User: The target is cytochrome c from Hyphomonadaceae.

Target sequence: MRHALKLTGLAVATAAIVGACTHAGAPDEAAPVMTINEAMLNVFQPDFQNYGDTAFWAYDDNGELDGSLLTEEQWTLMGEGAVALRDTALLLAASKHFMVAAPGVDLGFEGNGFVPPEQVQANIDANPDGFRAMMEAFAAEADLAVTAVETRDAALLVAQSDNLYNTCKGCHMAFWYPGQR

Starting binder: MITYEELLERRKEMLEEFEEAKKSKPKQKIELLKKRIENFEQAMERMLKKNPNSPKALEFLEKFLEIIIDFFKWQ

All structures and binding effects here are computed, and would take experiments to confirm.

What does W74N do to the binder?

Expert: This variant is predicted to bind far worse. Trp74, in the binder's C-terminal loop, lies against the target's Tyr165, Cys168, Lys169 and His172. With asparagine there, the model cannot place the binder reliably. A small polar amide probably cannot replace the broad indole surface. The starting design remains the incumbent, the best so far.

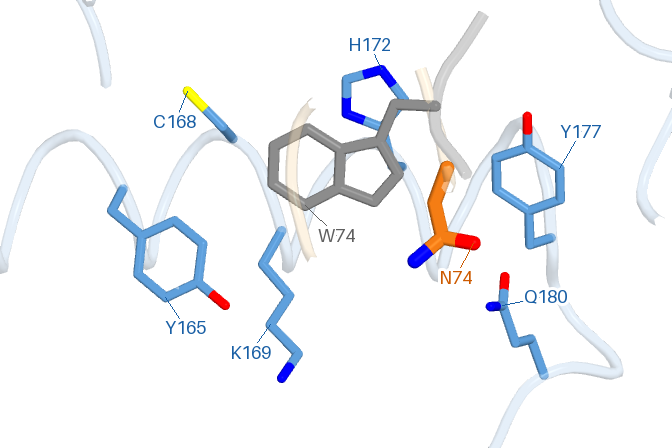
W74N is overlaid on the earlier pose near target Tyr165, Cys168, Lys169 and His172, with the old side chain gray, the new one orange and target residues blue. Throughout, dashed lines are the polar contacts of just the one model drawn; the text counts only contacts that most of the models share.

User: What about W74R?

Expert: The predicted loss is again large. No reliable pose emerges to show what becomes of the Trp74 contacts. Arginine is long, but also flexible and charged, so size alone seems insufficient on this patch beside the target's Lys169.

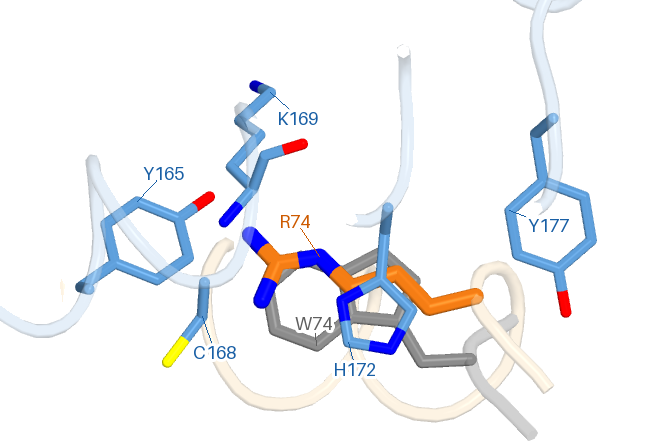
W74R is overlaid on the earlier pose beside target Tyr165, Lys169 and His172.

User: How does F71P fare?

Expert: It is far less likely to bind, by the model. Phe71, in binder helix 3, rests against the target's Gln45 and Phe48, whereas proline only grazes target Tyr165. Binder Gln28 also loses its hydrogen bond to target Asn42. Proline removes the aromatic ring and may also distort the helix, since it lacks a backbone amide hydrogen.

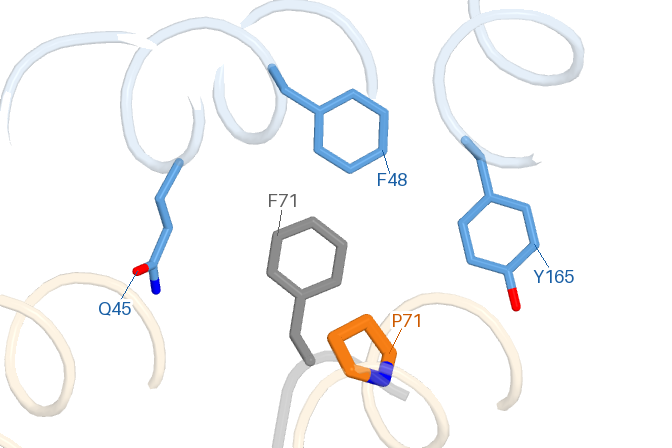
F71P is shown with target Gln45, Phe48 and Tyr165.

User: What happens with R46K/Q75F?

Expert: Predicted affinity is about the same, so the incumbent stays. In binder helix 2, Lys46 keeps arginine's contact with target Trp57 and its hydrogen bond to the Tyr59 backbone, but loses Asp60 and the Asp61 salt bridge.

At the binder's tip, Gln75 touches target Phe109, Phe114, Val115 and Trp176 and hydrogen-bonds to the Val115 backbone. Phe75 gives up that bond but keeps Phe114 and Trp176 and reaches Val100, Leu107, Pro117 and Val120. New nonpolar contacts may offset the lost polar ones.

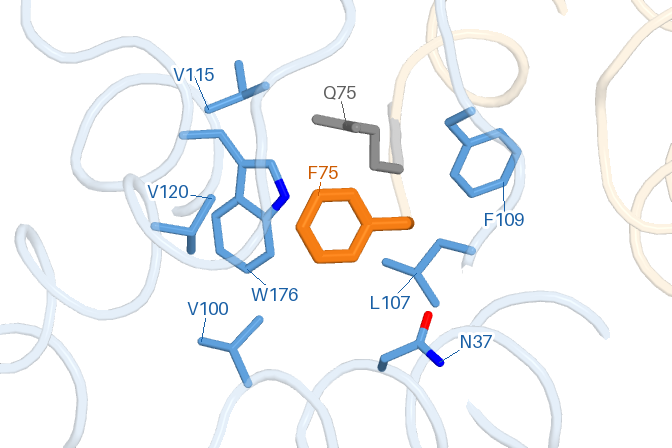
The Q75F edit is shown among target Val100, Leu107, Val120 and Trp176.

User: And W74V/Q75W?

Expert: The predicted effect is negative. Binder Val74 touches target His172 and Trp176 but no longer covers Tyr165, Cys168 or Lys169. Binder Trp75 leaves glutamine's site for target Asn37 and Leu107. The new tryptophan apparently does not substitute for the old one, though either edit could be responsible.

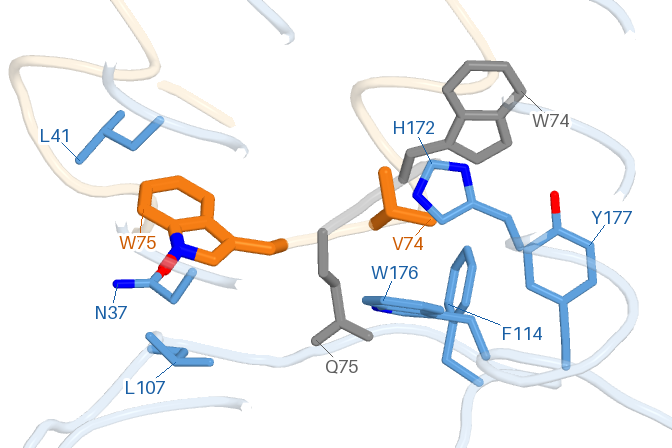
W74V/Q75W is shown with target Asn37, Leu107, His172 and Trp176.

User: What does Q75F do alone?

Expert: It is predicted to bind worse. This time Phe75 touches only target Met40, losing glutamine's contacts and its bond to the Val115 backbone. Binder Pro26 and Lys29 also separate from target Phe109. Leaving that patch plausibly causes the loss, but the contacts do not explain why the ring settles differently alongside R46K.

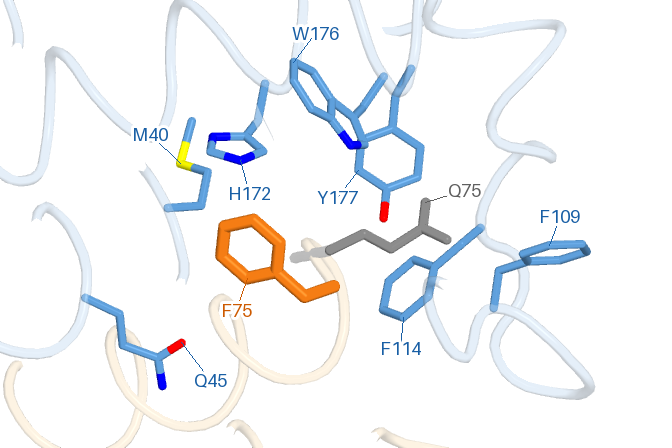
Q75F is shown with target Met40, Phe109, Phe114 and Trp176.

User: What is the effect of A43L?

Expert: It brings a predicted gain, and this variant becomes the incumbent. Ala43, in binder helix 2, hardly reaches target Trp57, while leucine lies against both Phe56 and Trp57. Nearby, binder Asn39 switches its hydrogen bond from target Asp53 to Trp57. The larger nonpolar side chain probably covers aromatic surface that alanine leaves open.

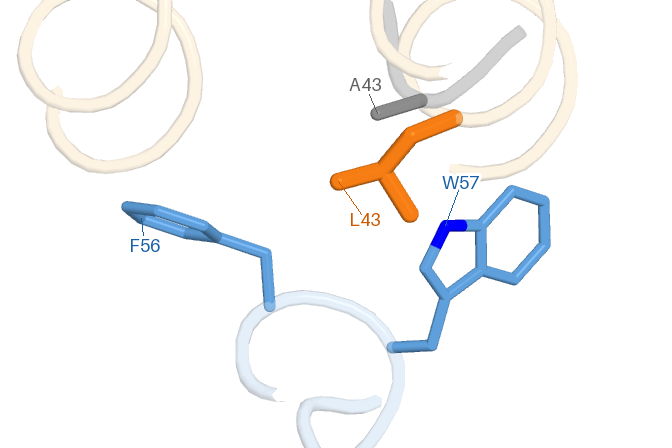
A43L is shown beside target Phe56 and Trp57.

User: With Leu43 in place, what does R36Q do?

Expert: Predicted affinity is higher, so R36Q is carried forward too. Arg36, in binder helix 2, touches target Gln49 and forms a salt bridge with Asp53. Glutamine keeps the Gln49 contact and both rests against Asp53 and hydrogen-bonds to it. The shorter neutral side chain may fit this polar spot more comfortably, even at the cost of a charge pair.

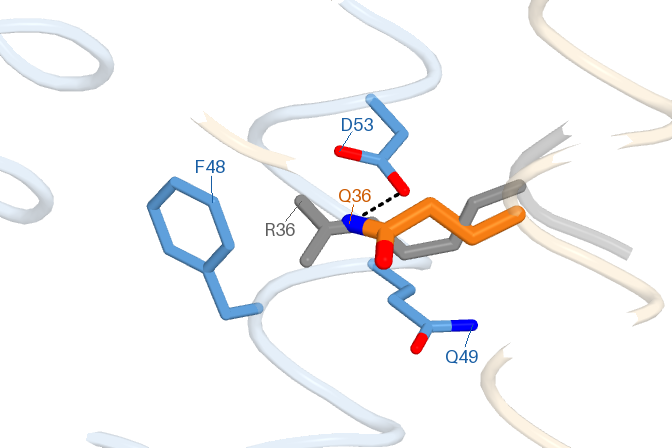
R36Q is shown with target Phe48, Gln49 and Asp53.

User: How about A57V?

Expert: The predicted effect is neutral, and the edit is not kept. Ala57, in binder helix 3, skims the target loop at Asp61, Asn62 and Gly63. Valine makes firmer contact with Asn62, and binder Asn51 gains hydrogen bonds to that loop. However, binder Phe60 loses target Gly63 and binder Ser24 loses target Glu110, so the changes may cancel.

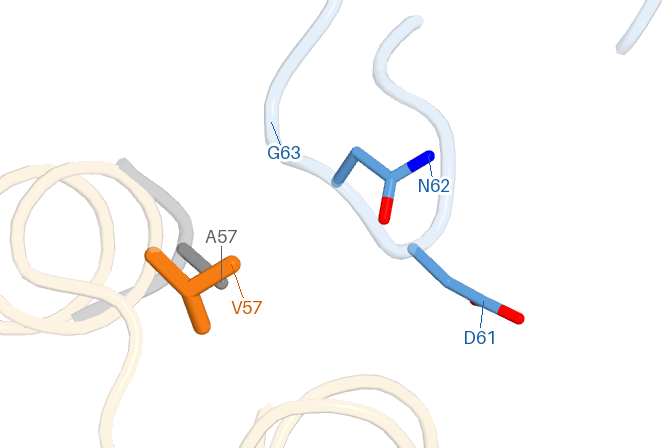
A57V is shown beside target Asp61, Asn62 and Gly63.

User: What comes of P26L/F71T?

Expert: This variant is predicted to bind far worse. In the binder loop after helix 1, Leu26 meets target Gly108 and Phe114, where proline only brushes Leu107. Binder Thr71 keeps just a faint contact with target Phe48 and none with Gln45, and binder Gln28 loses its bond to target Asn42. Given F71P, losing the ring is the likelier cause, but neither edit is isolated here.

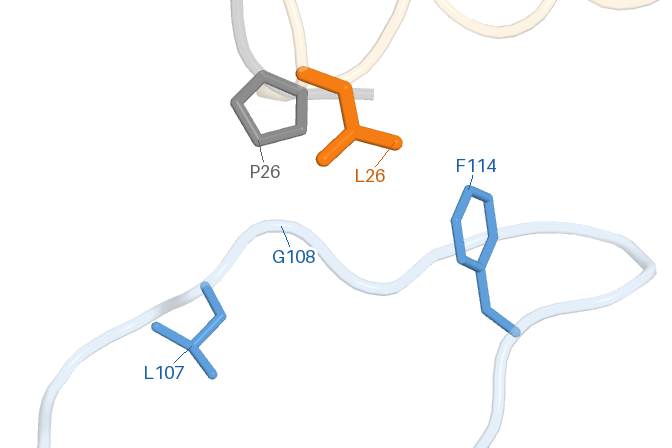
The P26L edit is shown with target Leu107, Gly108 and Phe114.

User: And Q75I?

Expert: Predicted binding is essentially unchanged, so Gln75 stays. Isoleucine keeps target Phe109 and Trp176 and adds Asn37, but loses Val115 and the hydrogen bond to its backbone. That bond seems dispensable when the side chain still occupies the nonpolar patch.

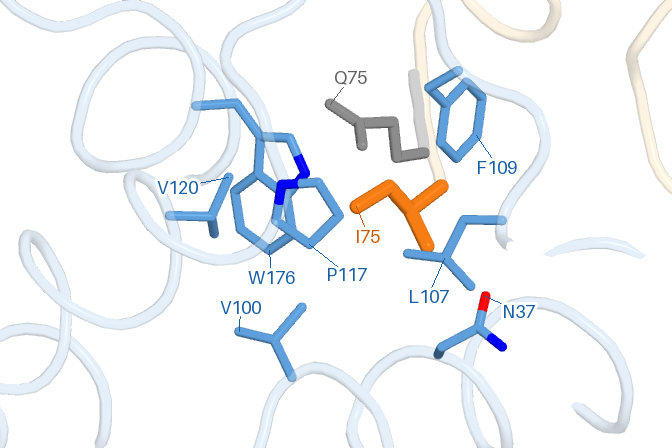
Q75I is shown with target Asn37, Phe109 and Trp176.

User: What does F60I/F72I do?

Expert: The variant is more likely to bind, by the model, and both edits join the incumbent. In binder helix 3, Phe60 touches target Tyr59 and Gly63, while Ile60 touches Tyr59 and Phe56. Its branched side chain may fit better against the ring that binder Leu43 also meets. Position 72, in the same helix, has no lasting target contact before or after, but could act through the binder's own fold, so neither edit can take the credit alone.

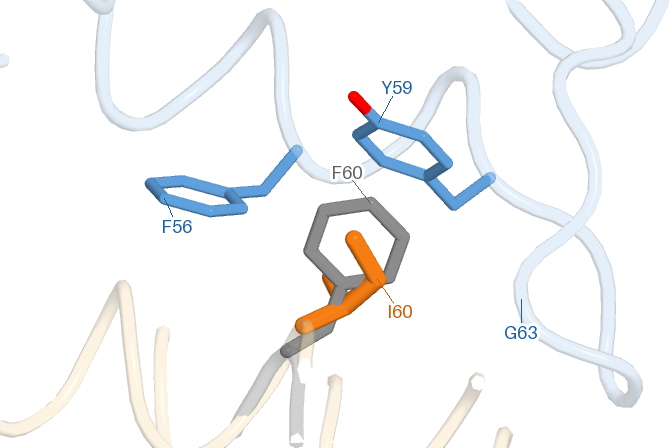
The F60I edit is shown with target Phe56, Tyr59 and Gly63.

User: How does Q42V compare?

Expert: Predicted affinity stays level, and the incumbent stands. Glutamine and valine both lie against target Trp57 from binder helix 2, although binder Arg46 loses its own contact with that ring in the variant. Position 42 appears not to need its amide.

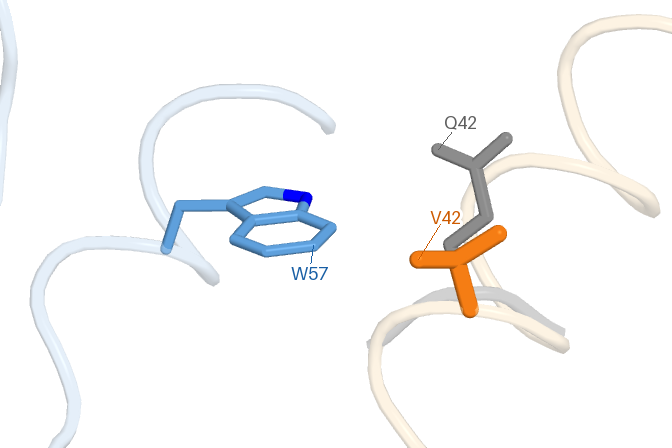
Q42V is shown beside target Trp57.

User: What about Q75Y?

Expert: It is predicted to bind about as well, and is not carried forward. Tyr75 retains target Phe109, Phe114, Trp176 and a hydrogen bond to the Val115 backbone, and adds Leu107, Pro117 and Val120. Meanwhile binder Lys25 and Pro26 lose target Phe109, and binder Ser24 loses its bond to the target's Glu110 backbone. Those losses may balance the ring's wider reach.

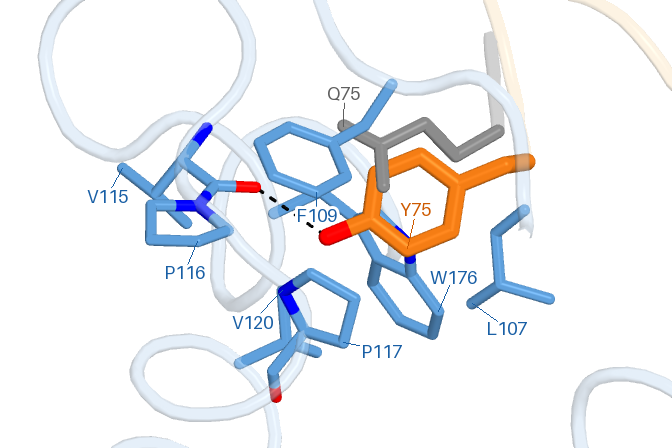
Q75Y is shown among target Leu107, Phe109, Val115, Pro117 and Trp176.

User: What does R46K do alone?

Expert: There is no clear predicted gain or loss, so Arg46 stays. Lysine still touches target Trp57 but gives up Asp60, the Tyr59 backbone bond and the Asp61 salt bridge. These polar contacts may add little net benefit, perhaps because water competes for them.

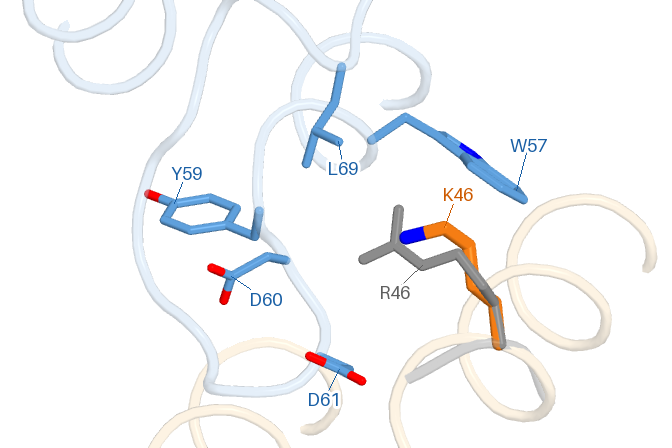
R46K is shown with target Trp57, Tyr59, Asp60 and Asp61.

User: Which design ranks best overall?

Expert: The incumbent with R36Q/A43L/F60I/F72I, which is predicted to bind far better than the start.

Its sequence: MITYEELLERRKEMLEEFEEAKKSKPKQKIELLKKQIENFEQLMERMLKKNPNSPKALEILEKFLEIIIDFIKWQ

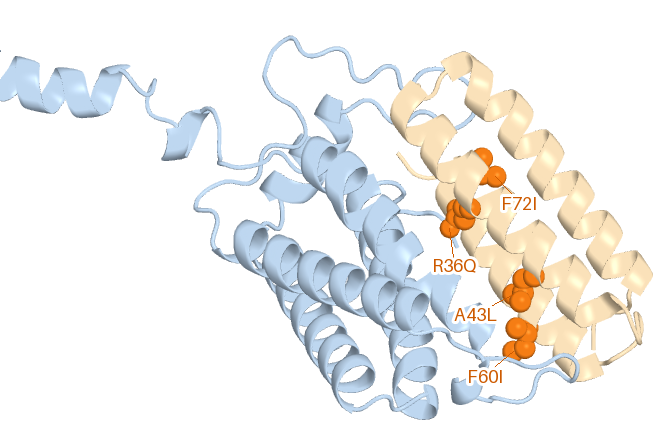
The whole final complex is shown with the target pale blue, the binder pale orange and the side chains changed by R36Q/A43L/F60I/F72I as orange spheres.

User: What does this target want from a binder?

Expert: The predictions favor aromatic anchors, with binder Trp74 against target Tyr165, Cys168, Lys169 and His172, and binder Phe71 against target Gln45 and Phe48. They also favor aliphatic cover for the target's Phe56, Trp57 and Tyr59, from leucine at binder position 43 and possibly isoleucine at 60, which is seen only together with Ile72. Opposite target Gln49 and Asp53, they prefer glutamine to arginine at binder position 36.

Other binder positions look more tolerant, as Val42, Lys46 and Val57 each leave predicted affinity about level. Position 75 accepts glutamine, isoleucine or tyrosine, apparently provided it stays on the patch around target Trp176.

The predictions argue against small or charged replacements for binder Trp74, against removing the ring at 71, and against side chains at 75 that stray from that patch.